User: How does a minibinder grip a site built mostly of loops, where aromatic rings that favor burial sit beside acidic groups that need water or polar partners? The target is the CBM20 domain of glucoamylase P from Amorphotheca resinae.

Target: VTSSCQVSITFNINATTYYGENLYVIGNSSDLGAWNIADAYPLSASAYTQDRPLWSAAIPLNAGEVISYQYVRQEDCDQPYIYETVNRTLTVPACGGAAVTTDDAWMG

Starting binder: GKVTFTAEIEGLDVEIEVTDDEVIITVDDDTLLFRNDPERIRENKRKIIESGKPNTGQAREHLQDPEIMAELMEAAEKGIELYQ

The predicted pose of the binder on its target:
Amino acid sequence: VTSSCQVSITFNINATTYYGENLYVIGNSSDLGAWNIADAYPLSASAYTQDRPLWSAAIPLNAGEVISYQYVRQEDCDQPYIYETVNRTLTVPACGGAAVTTDDAWMG
Amino acid sequence: GKVTFTAEIEGLDVEIEVTDDEVIITVDDDTLLFRNDPERIRENKRKIIESGKPNTGQAREHLQDPEIMAELMEAAEKGIELYQ
């Protein structure tokens, strides 16, 4: 039986940014924009510090799904999007499984 | 190549460090990083003034006031000018 539940995946990435830059996660899931950059999921820098340049978002994803994803940055003055050069994957846990948190670092 | 300045902006003690590549602004315990690119800084400043909102996801309390952010960016621009 395919799962009908979602499991929260916390995407944590350390990325030092210049003021005006924002980070996003994009991926194969519709919840990650289905690789459409206009629908990429924005990350939060609310816990960002110089010593721990953390960008984070907790995103409900479908249990059991194999997620392919990349991080993207853009300076919010109409600059081009810059994609990470690394392809990343994870498998969303089954229903009732433990929440997952990534511990990523920007791979330019 | 490094020059450091201090200033007081809206009651906040501000330290500004300029190098060839970057401008680093320290406000209390928070650090803001800018490219040493005055045109880019002016464009970001214009967007904040026009929108009335910060243009970054870094949403610390003193950074949510667009007037304070604009003044910090002006200080960065002046720092770059003096560095040159």
């Amino acid at each position: 039986v395919t799962s009908s539940c979602q499991v929260s995946i916390t995407f944590n990435i350390n990325a030092t940014t210049y003021y005006g830059e924002n980070l996003y996660v994009i991926g194969n899931s519709s919840d990650l924009g289905a690789w459409n950059i206009a629908d990429a999921y924005p990350l939060s820098a609310s816990a960002y510090t110089q010593d721990r340049p953390l960008w984070s978002a907790a995103i409900p994803l479908n249990a059991g799904e194999v997620i392919s994803y990349q991080y993207v940055r853009q300076e919010d003055c109409d600059q081009p999007y810059i994609y990470e050069t690394v392809n990343r994957t994870l498998t969303v846990p089954a229903c009732g499984g433990a929440a997952v948190t990534t511990d990523d670092a920007w791979m330019g | 190549g490094k020059v450091t300045f201090t200033a007081e902006i809206e009651g906040l003690d501000v330290e500004i460090e300029v190098t060839d590549d970057e401008v680093i602004i320290t406000v209390d315990d928070d650090t803001l990083l800018f490219r040493n690119d005055p045109e880019r800084i002016r464009e970001n400043k214009r967007k904040i003034i026009e929108s009335g909102k910060p243009n970054t996801g870094q949403a610390r309390e003193h950074l949510q006031d667009p007037e304070i952010m604009a003044e910090l960016m002006e200080a960065a621009e002046k720092g770059i000018e003096l560095y040159q």

Advisor: It has to balance packing against polar bonding. Every structure and outcome here is computed, with nothing measured in a lab. Each step mutates the parent, meaning the best binder so far.

User: The first step puts isoleucine in place of Phe34, lysine in place of Asn55 and phenylalanine in place of Gly57. The first two contact target Tyr19; the glycine grazes the target. Would skipping this mean missing a better binder?

Advisor: No, predicted binding is about the same, so the parent stays. Ile34 barely reaches target Tyr19, but Lys55 pairs with target Asp76 and Phe57 meets target Pro42, perhaps compensating.

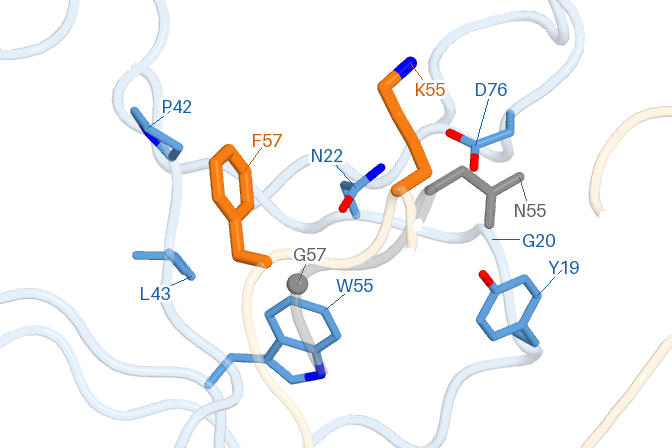
Lysine in place of Asn55 and phenylalanine in place of Gly57 near target Tyr19, Pro42 and Asp76, with old side chains gray, new ones orange and target residues blue. Each close-up shows one of several predicted models, with close polar atoms joined by dashes; the discussion ignores those that don't recur across predictions.

User: True or false: glutamine in place of Leu32, which grazes target Tyr19, and isoleucine in place of Thr56, which rests against it, change binding very little.

Advisor: True, as modelled. Both contact that ring, and Ile56 adds target Gly20 and Asp76, without evident benefit.

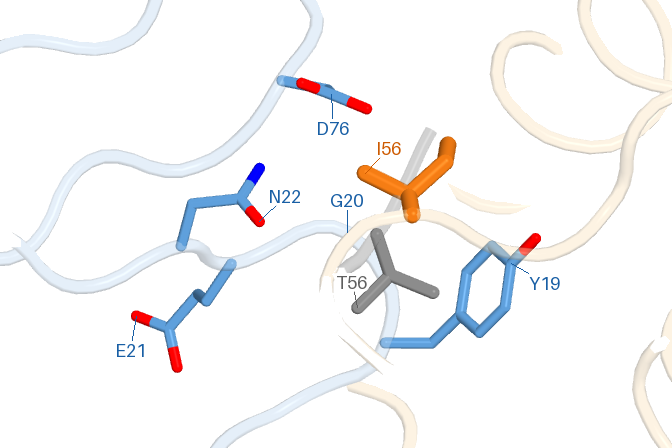
Isoleucine in place of Thr56, near target Tyr19, Gly20 and Asp76.

User: Do isoleucine in place of Leu33, lysine in place of Asn55 and alanine in place of Gly57 weaken binding? Leu33, on strand 4, lies against target Tyr18 and bonds backbone to backbone with target Tyr19.

Advisor: Yes, predicted binding is weaker. Ile33 keeps those contacts and Ala57 gains target Asn22 and Trp55, but Lys55 loses target Tyr19, which may contribute.

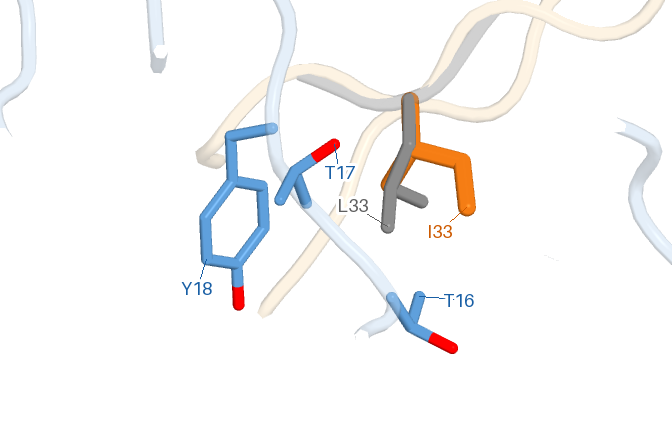
Isoleucine in place of Leu33, near target Tyr18.

User: Next come glutamine in place of Asn44, alanine in place of Asn55 and proline in place of Thr56. Asn44, on helix 1, hydrogen-bonds to target Glu75; the two loop residues touch target Tyr19. Would I miss anything by dropping these?

Advisor: Yes, predicted binding is slightly better, and this becomes the parent. Gln44 bonds to target Glu75, Asp76 and the Tyr19 backbone, while Ala55 holds that tyrosine through its own backbone. Glutamine's longer reach may help, though no mutation is isolated.

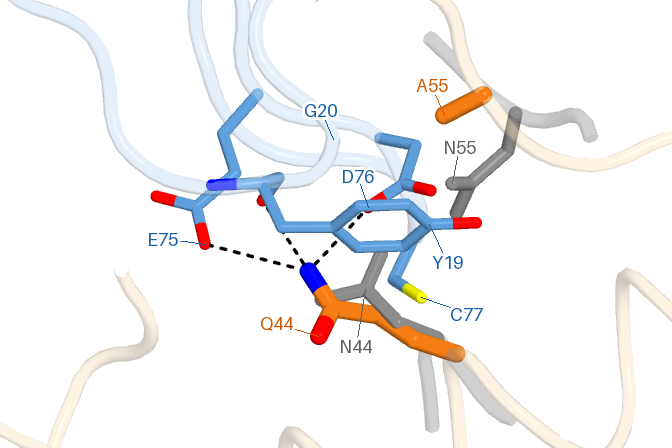
Glutamine in place of Asn44 and alanine in place of Asn55, near target Tyr19, Glu75 and Asp76.

User: True or false: little changes with asparagine in place of Thr31, against target Gln50, and phenylalanine in place of Met73, against target Tyr19.

Advisor: True, by prediction. Both keep their partners, and Asn31 adds a hydrogen bond to target Gln50.

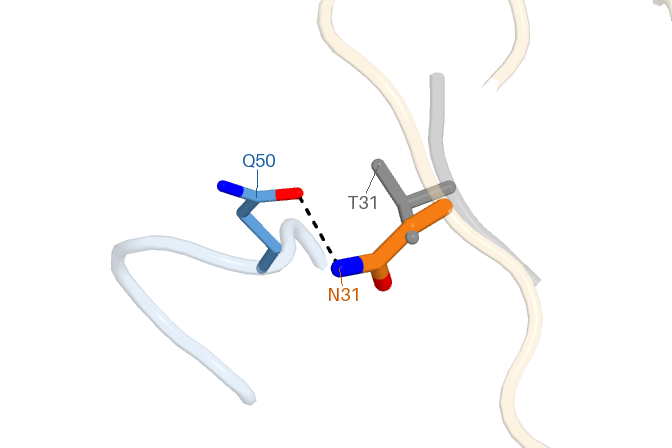
Asparagine in place of Thr31, beside target Gln50.

User: Does serine in place of Lys47, which leans on target Cys77 from helix 1, make a weaker binder?

Advisor: No, a stronger one in the prediction, and the new parent. Ser47 hardly touches the cysteine, but binder Arg40 gains a salt bridge and a hydrogen bond with target Asp76. Removing a long, positive neighbor may let the arginine settle there.

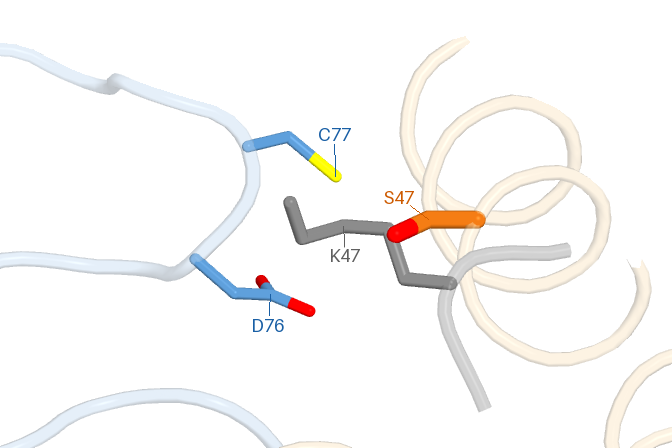
Serine in place of Lys47, near target Asp76 and Cys77.

User: I'm tempted to drop arginine in place of His62, a loop residue without steady target contact. Would I miss a better binder?

Advisor: No, drop it; predicted binding declines. Arg62 finds no partner either, and packing against target Gln50 and Cys77 is lost elsewhere, suggesting an indirect effect.

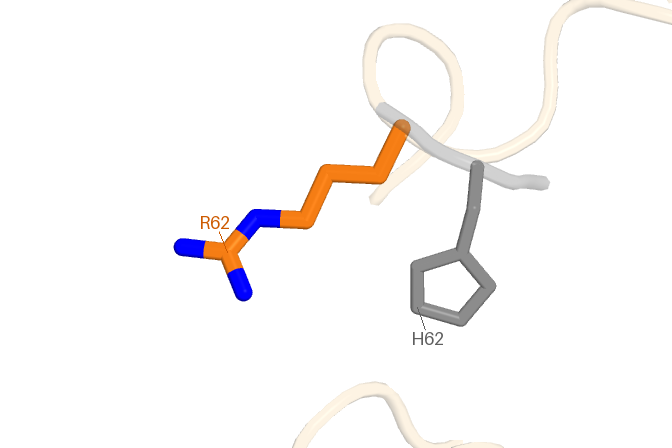
Arginine in place of His62, with no target residue close enough to draw.

User: Consider tyrosine in place of Arg35, arginine in place of Gln44 and asparagine in place of Gln58. On the target, Arg35 contacts Tyr18 and Glu75, Gln44 bonds to Tyr19 and Asp76, and Gln58 to Thr17 and Tyr48. True or false: binding barely changes.

Advisor: False; predicted binding deteriorates sharply. Tyr35 bonds to target Glu21 and Arg44 pairs with target Glu75 and Asp76, but binder position 35 loses its salt bridge, and binder Arg40 its bridge to Asp76. Where the positive charge sits may matter.

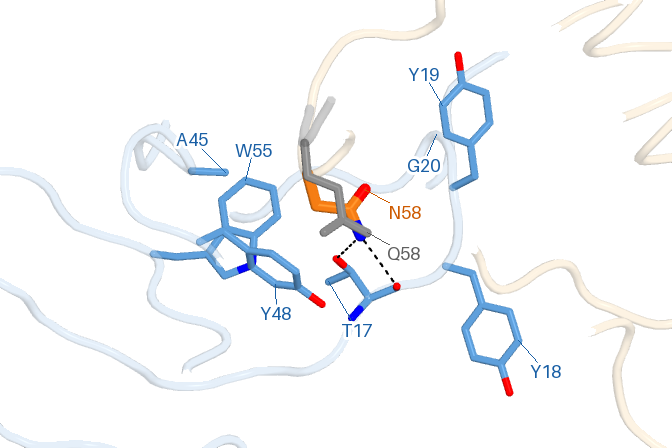
Asparagine in place of Gln58, near target Thr17, Tyr48 and Trp55.

User: Is binding weaker with threonine in place of Leu33, against target Tyr18, and aspartate in place of Pro56, against target Asn22?

Advisor: Yes, weaker as modelled. Thr33 keeps leucine's contacts, while Asp56 only brushes the target. Either a smaller nonpolar surface or a looser loop could be responsible.

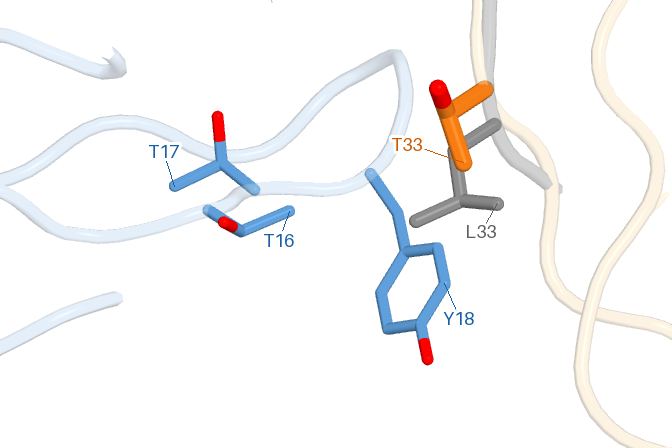
Threonine in place of Leu33, near target Thr17 and Tyr18.

User: Would I miss a gain by skipping lysine in place of Arg35, aspartate in place of Pro56 and glutamate in place of Leu82? Only Leu82 lacks target contact.

Advisor: No, expected binding is about the same. Lys35 retains target Tyr18 and Glu75, suggesting either long cation serves. Asp56 seems tolerated, casting suspicion on Thr33 in the previous step.

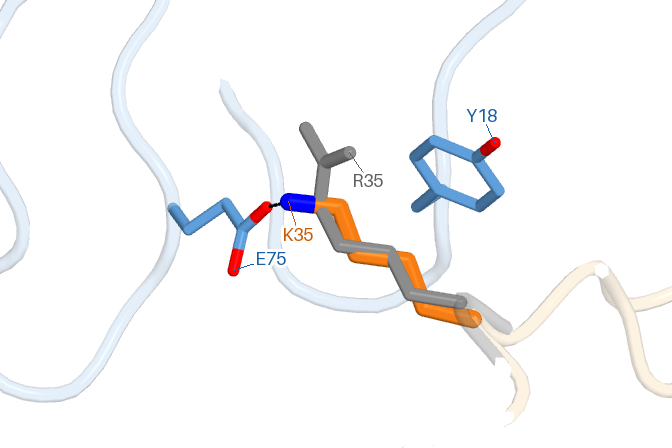
Lysine in place of Arg35, near target Tyr18 and Glu75.

User: True or false: isoleucine in place of Gln44 and phenylalanine in place of Ile48, both contacting target Tyr19 from helix 1, make little difference.

Advisor: False; computed binding deteriorates. Ile44 packs against target Tyr19 and Glu75 but cannot make glutamine's hydrogen bonds, and Phe48 scarcely meets the tyrosine. Either could be costly.

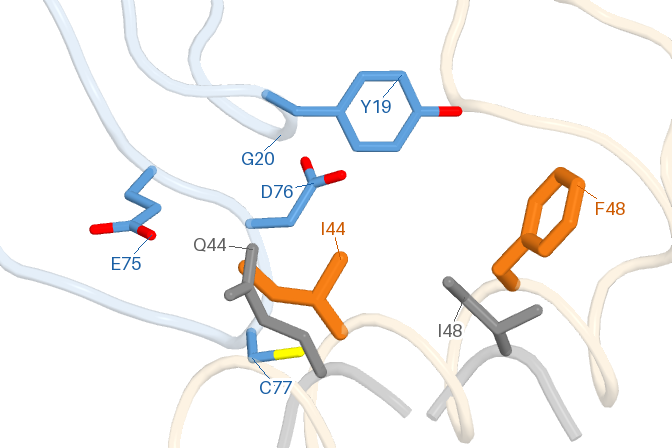
Isoleucine in place of Gln44 and phenylalanine in place of Ile48, near target Tyr19 and Glu75.

User: Do serine in place of Glu43, proline in place of Ala55 and leucine in place of Met73 weaken binding? Glu43 touches target Cys77, the others target Tyr19.

Advisor: Yes, according to the prediction. Ser43 barely reaches the cysteine, and Pro55 loses the backbone hydrogen bond to the tyrosine, plausibly because proline lacks an amide hydrogen. Binder Gln58 also loses hydrogen bonds.

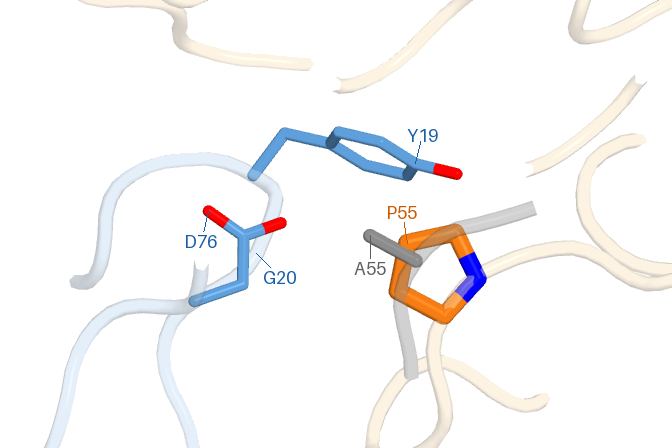
Proline in place of Ala55, near target Tyr19.

User: Would dropping valine in place of Ile16, on strand 2 without target contact, cost me a better binder?

Advisor: No, predicted binding is similar. Val16 also stays off the interface.

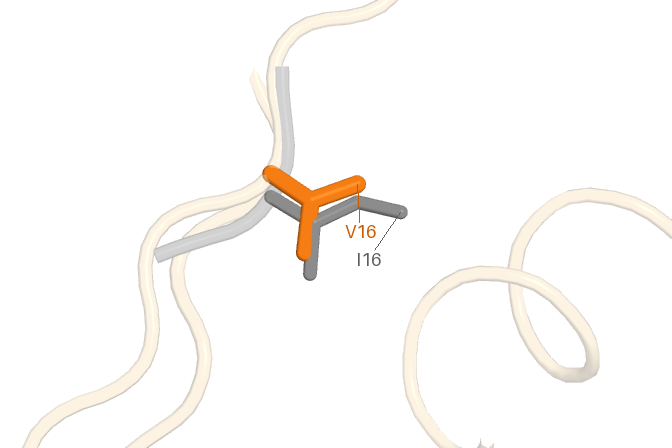
Valine in place of Ile16, with no target residue close enough to draw.

User: Take valine in place of Arg35, tryptophan in place of Gln44 and isoleucine in place of Ala55, whose target partners include Glu75, Asp76 and Tyr19, respectively. True or false: binding changes very little.

Advisor: False; predicted binding is far worse. No reliable bound arrangement emerges, so lost polar bonds and added bulk are only guesses at the cause.

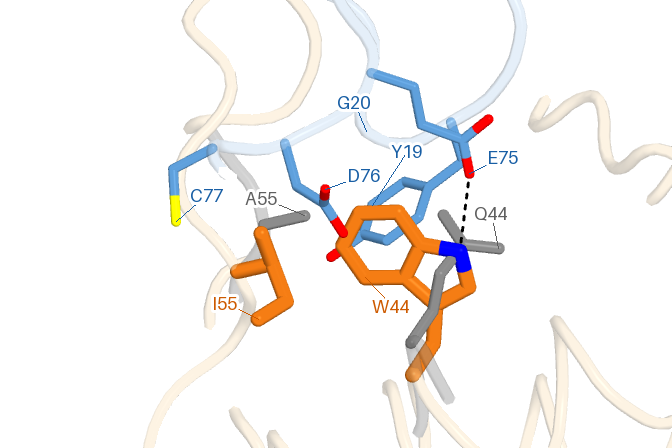
Tryptophan in place of Gln44 and isoleucine in place of Ala55, with target Tyr19, Glu75 and Asp76.

User: Does the binder weaken with valine in place of Ile48, against target Tyr19, and arginine in place of His62, which has no steady partner?

Advisor: No, it is predicted to bind more strongly, and becomes the parent. Arg62 alone hurt, so valine appears responsible, at least in this pairing. Val48 eases away from target Tyr19, perhaps making room for binder Gln44, which now packs there. Binder Arg35 regains a salt bridge to target Glu21.

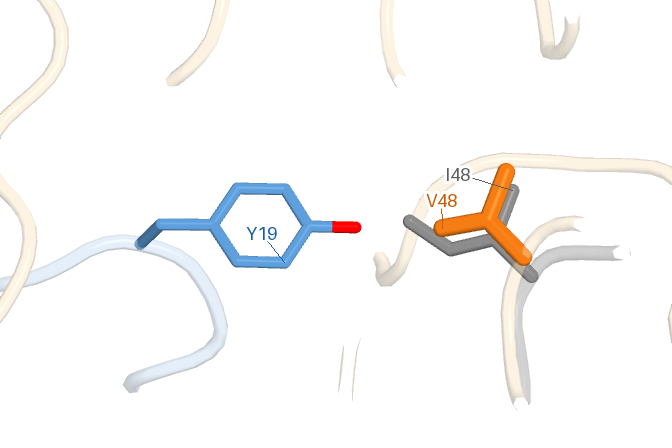
Valine in place of Ile48, near target Tyr19.

User: I'm tempted to skip threonine in place of Leu33 by itself, at the contact with target Tyr18. Would I miss an improvement?

Advisor: No, modelled binding declines. Thr33 keeps the same partners, but its short, polar side chain probably covers the ring less well.

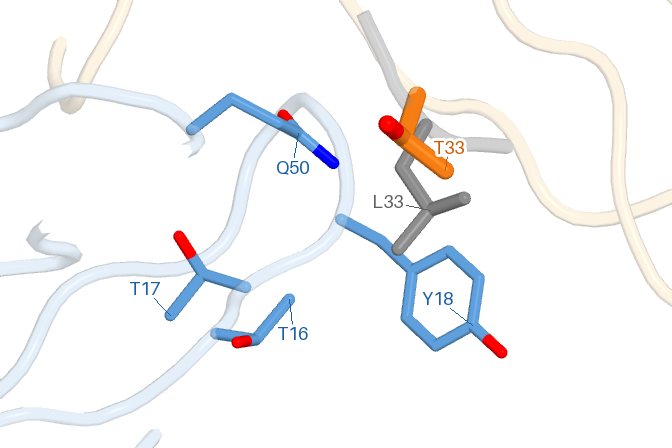
Threonine in place of Leu33, near target Tyr18 and Gln50.

User: Now lysine in place of Ser47, asparagine in place of Ala55 and glutamate in place of Lys78. Ser47 grazes target Cys77, Ala55 contacts target Tyr19 and Asp76, and Lys78 has no partner. True or false: little changes.

Advisor: False; predicted binding deteriorates. Lys47 pairs with target Asp76, possibly competing with binder Arg40, while Asn55 leaves the tyrosine for target Asn22 and Leu43.

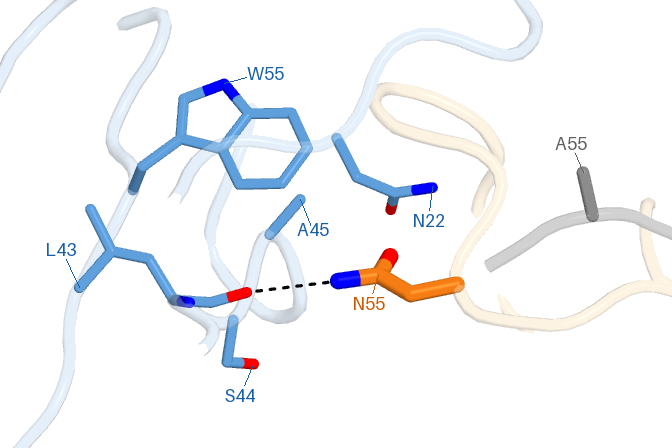
Asparagine in place of Ala55 near target Asn22 and Leu43, with the old binder laid onto the new pose.

User: Do alanine in place of Arg60, leucine in place of Met73 and leucine in place of Tyr83 weaken binding? Arg60 skims target Tyr48 and Thr49, Met73 meets target Tyr19, and Tyr83 lacks contact.

Advisor: No, predicted binding is essentially unchanged. Leu73 still lies against target Tyr19, apparently an adequate nonpolar substitute.

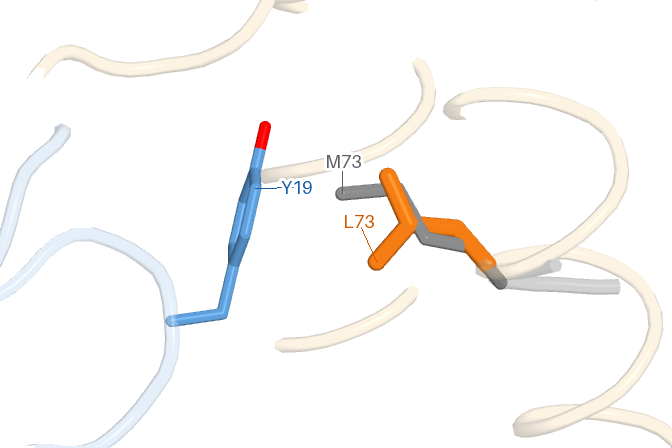
Leucine in place of Met73, beside target Tyr19.

User: Which design comes out best overall?

Advisor: The one carrying Gln44, Ser47, Val48, Ala55, Pro56 and Arg62. It is predicted to bind far better than the start, with moderate confidence in its interface.

Final binder: GKVTFTAEIEGLDVEIEVTDDEVIITVDDDTLLFRNDPERIREQKRSVIESGKPAPGQARERLQDPEIMAELMEAAEKGIELYQ

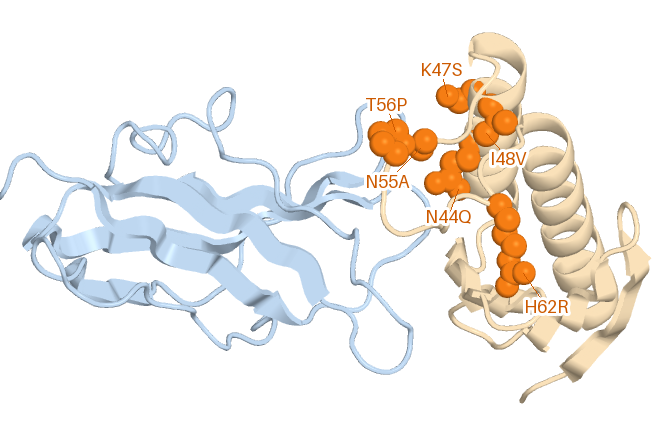
The final complex, with the target pale blue, the binder pale orange and side chains that differ from the start as orange spheres.

User: What does this target want from a binder?

Advisor: The predictions favor nonpolar cover for its adjacent tyrosines: binder Leu33 on target Tyr18, and binder Phe34, Ala55, Met69 and Met73 around target Tyr19, which also bonds to the binder backbone at 33 and 55. Position 73 appears to accept other hydrophobic residues.

For the target's acidic Glu21, Glu75 and Asp76, they favor long cations at binder positions 35 and 40 and a hydrogen-bonding glutamine at 44, with small neighbors at 47 and 48. They disfavor threonine at 33, and arginine at 62 without valine at 48. Less certainly, since these mutations came in groups, they argue against losing the charge at 35, replacing glutamine at 44 with arginine or a hydrophobic residue, and putting proline at 55.